Q: Which surface does this nanobody cover on its target, a putative phage metallopeptidase domain-containing protein from Archaea?

The target is: MIEYFPADDIKNRVDEIIDLLMFDHVRAGNVYCVRSRGSQSRRTIARIHGLGRIWQLAMKIDATYIIEVISEQFDPLGKEGQDRVLVHELLHIPHGFQGGFRHHKDHVTRENVDVWFKRLLEKRRELGRLRKD

The starting nanobody is: QVQLVESGGGLVQPGGSLRLSCAASGFTLSDFDMYWVRQAPGKGPEWLSHMEADDGDTKYTDSVKGRFTISRDNAKNTLYLQMNSLKPDDTAVYYCVAVYYDEPAEAYWGQGTQVTVSS

Backbone model:
């Protein structure tokens, strides 16, 4: 049986990534994070879920995304590997922020994940220098 | 079919050395971010090291820096972990893990190889 848990720690990391990478199209208040355990998928590290437009209309809420990390696959990757996965999930969010997903060939490739992850490291280094002043 | 097979584990005295191998089949190893992860009895999995797909850049957890070296041989499609100065705390099952950023992002695990460091 799959169990879901709050993931405030993942939410904090996702919010930092959105901010540092200047993902202005991502409405951080409408991105939620959960952990799961006992998944039937033995290989999946994380998933992104989008709220379909029929639900948005019926419930009168804006587009919303959920990033799910599958603890069995996510937790063993170390901090850097985990951040790469989170960057990967965020790259699936299209600029319209409408509840759909980007095609991997256009924006979500291993090279794009690496480019954005290296920018994240650079932004963290810049922030570290400023705080030392 | 993606498959990872670890080998090279065994019993070794403290201060000894072992080289673990991870033979990959069904994919090109250099296309994946490759990880070494260990699990000691009664504990959760612990990240040790990884090697990035393209650049081959490496990172290590603090407890193994200077003692363990990750490397790959692309001609043999094999990942290695050279383990020196082994300590009893290094006793664990060692896993090779391949990570690929497709839709969804996926991790492929080997079955593991036992390393026992006995004083």
């Amino acid at each position: 049986m799959i169990e879901y848990f709050p993931a405030d720690d993942i939410k904090n990391r996702v919010d930092e990534i959105i901010d540092l990478l200047m993902f202005d199209h991502v409405r951080a208040g409408n991105v939620y994070c959960v952990r799961s355990r006992g998944s039937q998928s033995r290989r999946t590290i994380a998933r992104i879920h989008g709220l379909g437009r029929i639900w948005q209309l019926a419930m009168k809420i804006d587009a919303t995304y959920i990033i799910e990390v599958i603890s069995e696959q996510f937790d063993p990757l170390g901090k850097e590997g985990q951040d790469r996965v989170l960057v990967h999930e965020l790259l699936h969010i299209p600029h319209g922020f409408q509840g759909g997903f980007r095609h991997h060939k256009d924006h979500v490739t291993r090279e794009n994940v690496d480019v954005w992850f290296k920018r994240l490291l650079e932004k963290r280094r810049e922030l570290g220098r400023l705080r030392k002043d | 079919q993606v498959q990872l097979v670890e080998s090279g584990g065994g019993l070794v005295q403290p201060g000894g050395s072992l080289r673990l191998s991870c033979a990959a089949s069904g994919f090109t190893l250099s296309d994946f971010d490759m990880y070494w992860v260990r699990q000691a009895p009664g504990k959760g999995p612990e990240w040790l090291s990884h090697m990035e797909a393209d650049d081959g850049d490496t990172k290590y957890t603090d407890s193994v820096k200077g003692r363990f070296t990750i490397s790959r041989d692309n001609a043999k499609n094999t990942l290695y972990l050279q383990m020196n100065s082994l300590k009893p705390d290094d006793t664990a099952v060692y896993y090779c893990v391949a990570v690929y950023y497709d839709e969804p992002a996926e991790a492929y695990w080997g079955q593991g190889t036992q390393v026992t460091v006995s004083s």

A: It covers a largely helical face. Target P76 and L77 lie against the nanobody's framework, the charged E80, R84, R110 and K118 face CDR2, and CDR3 runs past V85, H88 and H92 to a loop carrying R43 and I45. Numbering is sequential along each chain, rather than by an antibody scheme. None of these binders has been made or assayed, so every structure and binding effect is a prediction.

Q: The first trial places H50R in CDR2. What happens?

A: Predicted affinity falls sharply. Binder H50 rests against target E80, and arginine might seem a natural partner for that acid, but the model cannot place the new binder with confidence. The longer side chain may not fit, though there are no reliable contacts to show it. H50 stays.

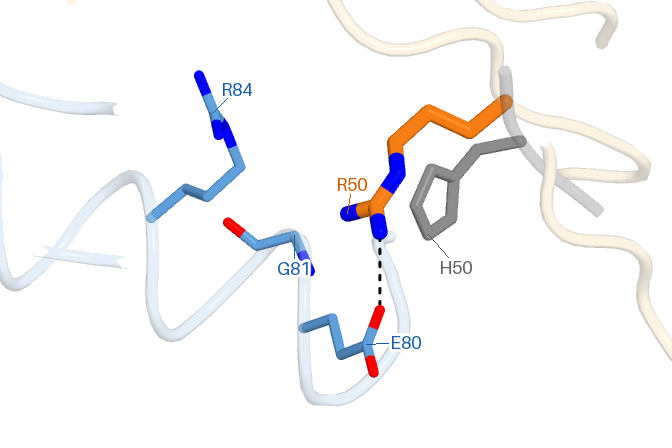
H50R is shown near target E80, G81 and R84, with the old side chain gray, the new one orange and the target's residues blue. Only one of the repeated predictions is pictured each time, with dashes for its possible hydrogen bonds; the text counts only contacts that most of the models share.

Q: What about Y101A, in CDR3?

A: The binder is far less likely to bind, by the model. Its tyrosine lies against target R84, V85, H88 and R110, whereas the alanine version has no dependable bound structure. A methyl group probably cannot fill the space the ring occupies, and the starting design is kept.

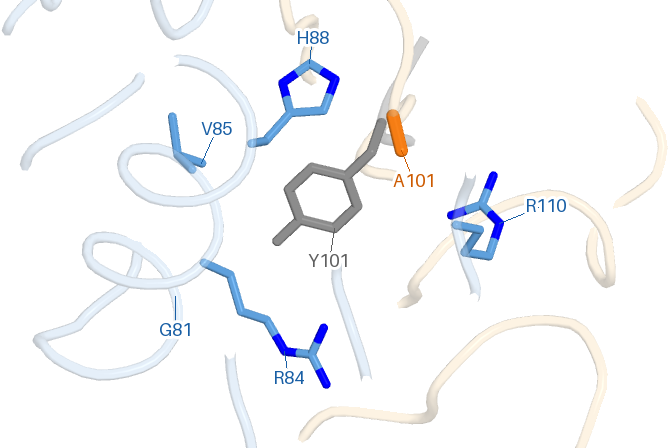
Y101A is shown with target R84, V85, H88 and R110.

Q: And Y101F together with D31E in CDR1?

A: This pair is predicted to bind more tightly and becomes the best design so far. Binder F101 keeps the ring against target R84, V85 and H88, while losing the hydroxyl and the contact with R110. Binder residue 31 only grazes target R110 as either acid. An unfavorable approach between binder D54 and target E111 also disappears. A less polar ring may suit the site, but this trial cannot separate the replacements.

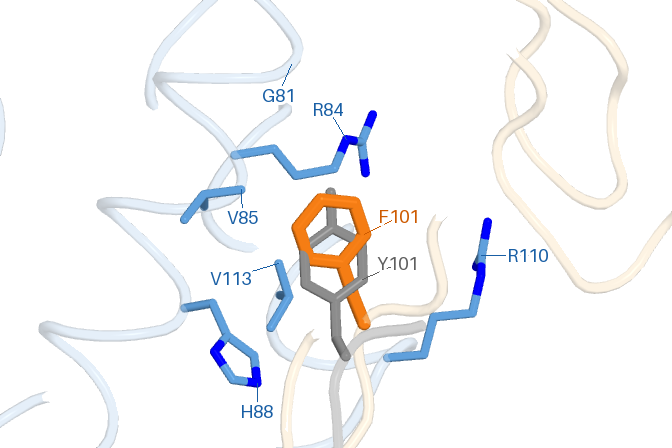
Y101F is shown with target R84, V85, H88, R110 and V113.

Q: How does A107S fare, further along CDR3?

A: It is strongly disfavored by the calculation. Like the alanine, binder S107 makes a backbone hydrogen bond with target R43 and sits against I45, and it even adds a hydrogen bond to target Q73. These contacts do not explain the loss. Perhaps burying a hydroxyl beside the isoleucine costs more than the bond repays. A107 remains.

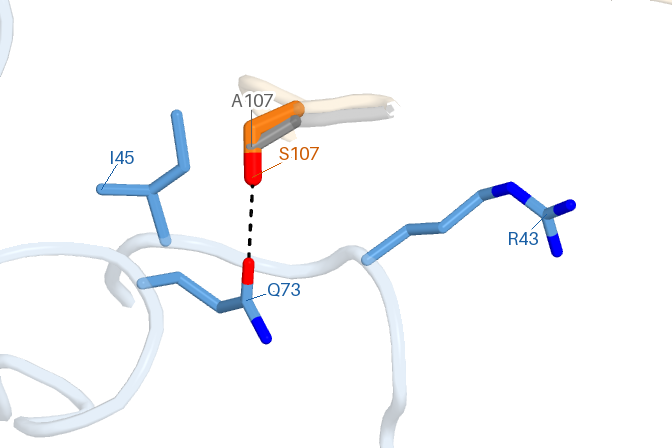
A107S is shown with target R43, I45 and Q73.

Q: What does D102G do in the same loop?

A: Predicted affinity rises, and the glycine is carried forward. The hydrogen bond from binder residue 102 to target H88 uses the backbone, so it survives removal of the side chain. Around it, binder F101 trades packing on target H88 for G81, binder E103 gains a hydrogen bond to H88, and binder V99 leaves target I45. Glycine's flexibility may let the loop settle more comfortably.

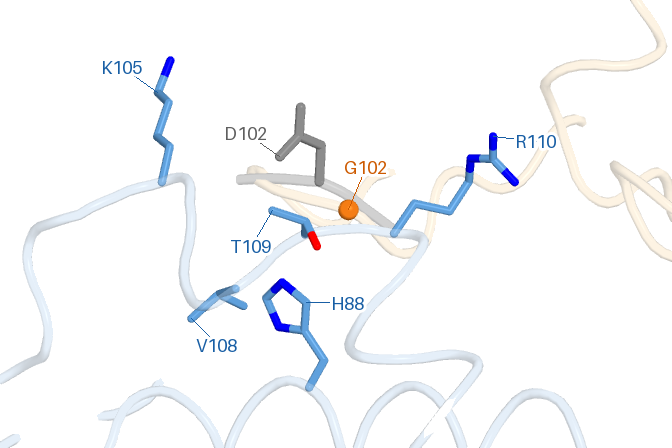
D102G is shown with target H88, V108, T109 and R110.

Q: What follows from D54E, in CDR2?

A: Predicted affinity is about the same. Binder D54 forms a salt bridge with target R110, which the longer glutamate hardly reaches. That bridge therefore seems to contribute little, perhaps because water competes for both charges. The design keeps D54.

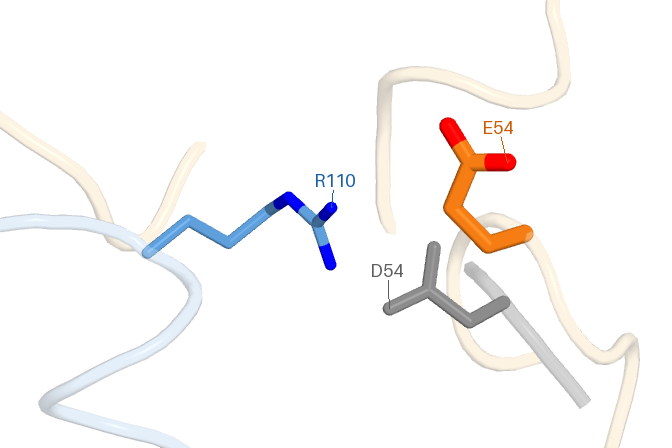
D54E is shown with target R110.

Q: Suppose D55S in CDR2 is combined with G102W in CDR3?

A: The result is a much poorer predicted binder, and neither replacement is kept. Beforehand, binder D55 pairs with target K118 and the backbone of binder G102 bonds to target H88. Afterwards, no binding arrangement can be trusted. Losing the charge, crowding the loop with tryptophan, or both could be responsible.

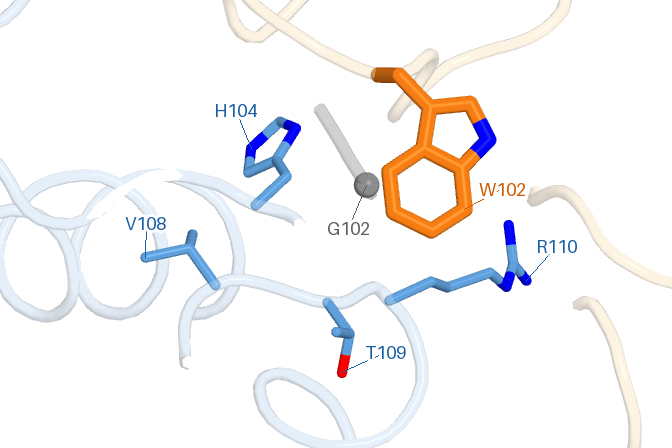
G102W is shown with target H104, V108, T109 and R110.

Q: What if E31D restores the original CDR1 residue?

A: The calculation has no real preference, so E31 stays. Either binder acid merely brushes target R110. This suggests that the earlier gain from D31E with Y101F came mainly from the phenylalanine.

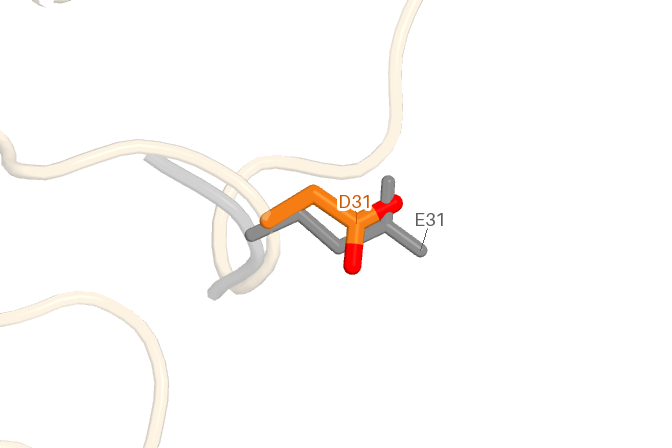
E31D is shown, with no target residue close enough to be drawn.

Q: How do D54L and G102M do together?

A: They are predicted to bind more weakly and are set aside. Binder L54 loses the salt bridge to target R110, although binder D33 picks one up. Binder M102 retains the backbone bond to target H88, but binder E103 and A105 lose their contacts with that histidine, and binder F101 leaves target G81. Since D54E gave up the same bridge harmlessly, methionine disturbing the loop is a plausible cause, though the leucine cannot be excluded.

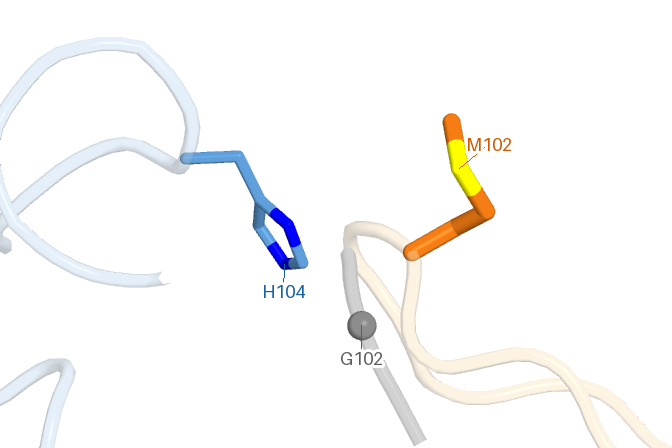
G102M is shown near target H104, with the old binder laid onto the new pose.

Q: What comes of E103W, in CDR3?

A: Predicted binding is essentially unchanged. Binder E103 hydrogen-bonds to target H88 and H92, while tryptophan instead lies against the target's I48, H92, F101 and H104. Smaller contacts shift elsewhere, with both gains and losses. The new packing appears to offset the lost polar bonds without surpassing them, and E103 is retained.

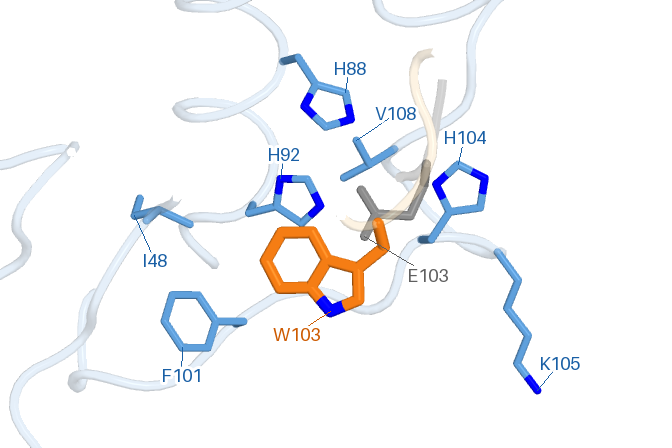
E103W is shown with the target's I48, H88, H92, F101 and H104.

Q: And E52Y, in CDR2?

A: It is neither a better nor a poorer predicted binder. Binder E52 bridges to target R84 and K118, but also sits near the like charges of target E80 and D114. Tyrosine hydrogen-bonds to E80 and leans on R84. Removing attraction and repulsion together probably evens out on this patch of mixed charge. E52 stays.

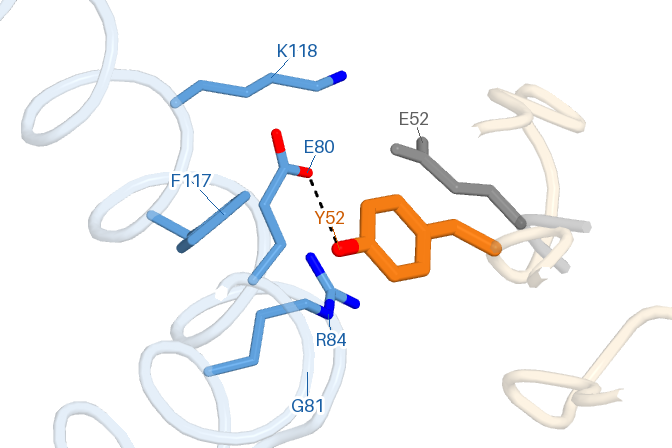
E52Y is shown with target E80, R84, F117 and K118.

Q: What is the effect of A105L, in CDR3?

A: It is favored by the calculation and joins the best design so far. At this stage binder A105 rests only on target H88. Leucine reaches target I45, A46 and V85 as well, and restores a backbone hydrogen bond with I45 that the starting design has. The branched hydrocarbon likely fills a largely nonpolar hollow and steadies the loop.

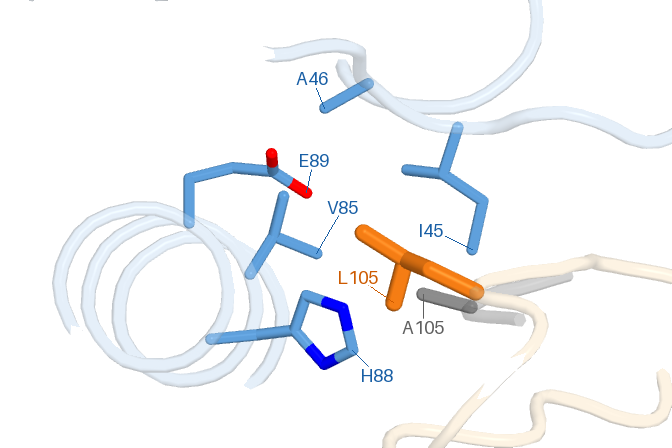
A105L is shown with target I45, A46, V85, H88 and E89.

Q: What about F101D with E103S?

A: Predicted affinity drops steeply, so both are discarded. Binder D101 forms salt bridges with target R84 and R110, but the ring's packing on target G81 and V85 is gone, and binder E52 loses its own bridge to R84. Binder S103 touches target H104 instead of bonding to H88 and H92. Neither replacement is tested alone, but the result agrees with Y101A in suggesting that position 101 needs nonpolar bulk.

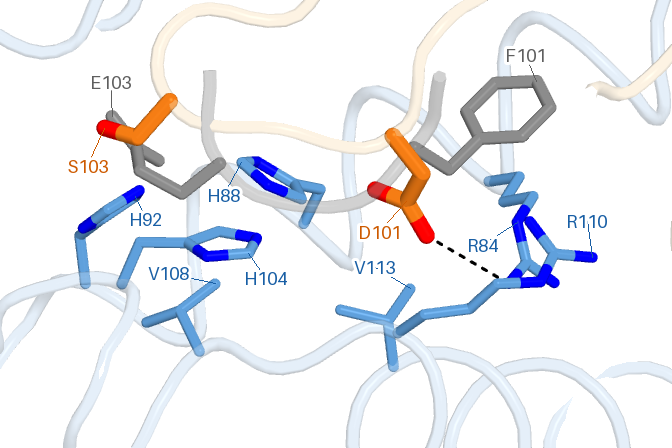
F101D and E103S are shown with target R84, H88, H92, H104 and R110.

Q: How does Y35L in CDR1 fare alongside L105G?

A: That design is less likely to bind, by the model, and is not adopted. Binder residue 35 contacts target L77 as either tyrosine or leucine. Binder G105 keeps the backbone bond with target I45 but loses its packing on I45, A46, V85 and H88. The emptied hollow is the likelier cause, given the gain from A105L, although Y35L may contribute.

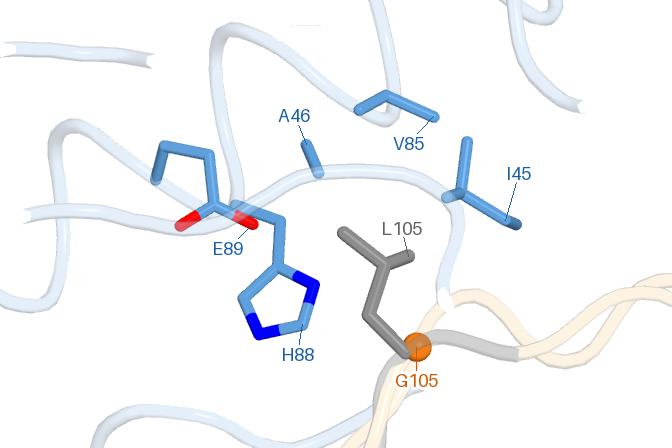
L105G is shown with target I45, A46, V85 and H88.

Q: What does Y108L do, at the end of CDR3?

A: Predicted affinity holds roughly steady. Binder Y108 lies against target R43, which leucine scarcely meets, and binder A53 also slips off target R110. The ring's contact appears dispensable here, but with nothing gained, Y108 stays.

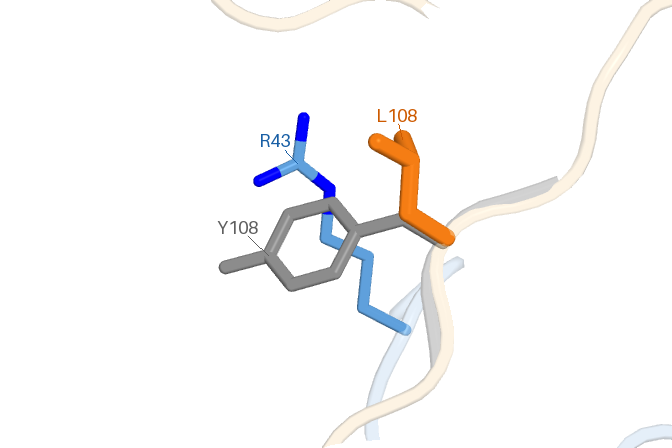
Y108L is shown with target R43.

Q: And Y35F combined with Y108S?

A: The pair is predicted to bind far more weakly and is dropped. The binder's tyrosines rest on target L77 and R43, respectively, and with both replaced the model finds no convincing complex. Position 35 may need its hydroxyl, or position 108 may need more bulk than serine offers. The two effects cannot be separated.

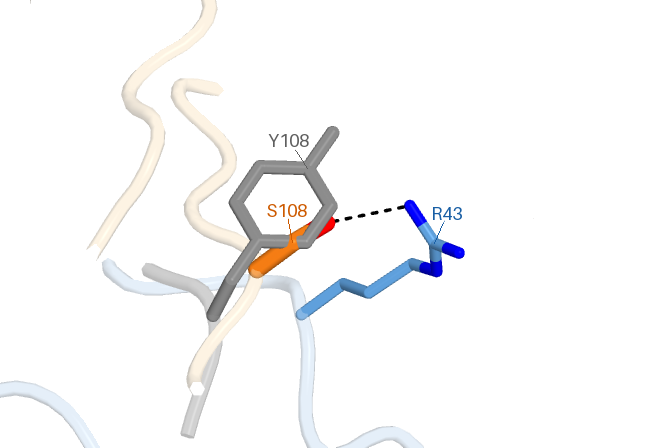
Y108S is shown with target R43.

Q: Which design comes out best overall?

A: The one carrying D31E, Y101F, D102G and A105L. It is a far better predicted binder than the start, with a confidently modelled interface.

Its sequence is: QVQLVESGGGLVQPGGSLRLSCAASGFTLSEFDMYWVRQAPGKGPEWLSHMEADDGDTKYTDSVKGRFTISRDNAKNTLYLQMNSLKPDDTAVYYCVAVYFGEPLEAYWGQGTQVTVSS

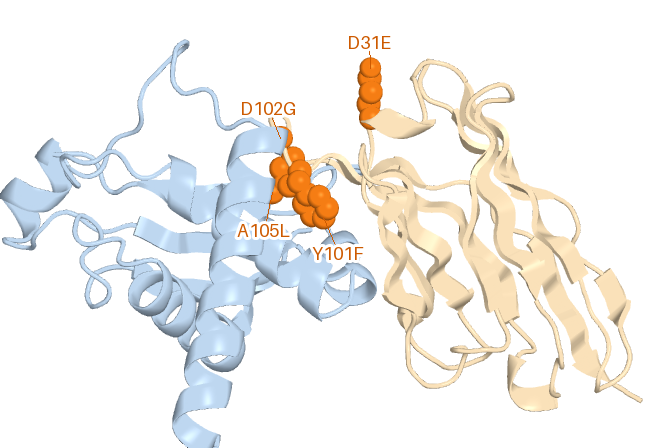
The whole final complex is shown with the target pale blue, the binder pale orange and the side chains that differ from the start as orange spheres.

Q: What does this target want from a binder?

A: The predictions favor a CDR3 that fits closely through nonpolar side chains and backbone hydrogen bonds. That means phenylalanine at binder position 101 against target G81, R84 and V85, glycine at 102 beside target H88, leucine at 105 among target I45, A46, V85 and H88, and alanine at 107 against target I45. Binder Y35 and the untested framework residues V37, P45, W47 and W109 cover the patch around target P76 and L77. Binder H50 is best kept rather than changed to arginine.

The calculation is more tolerant at binder positions 31, 52, 54, 103 and 108, where individual replacements make little difference. It disfavors alanine at 101 and serine at 107, as well as combinations that put a charge at 101, add bulk at 102, empty 105 or alter Y35. Extra salt bridges and hydrogen bonds do not reliably raise predicted affinity on this surface, so the predictions favor preserving the fit of CDR3 first.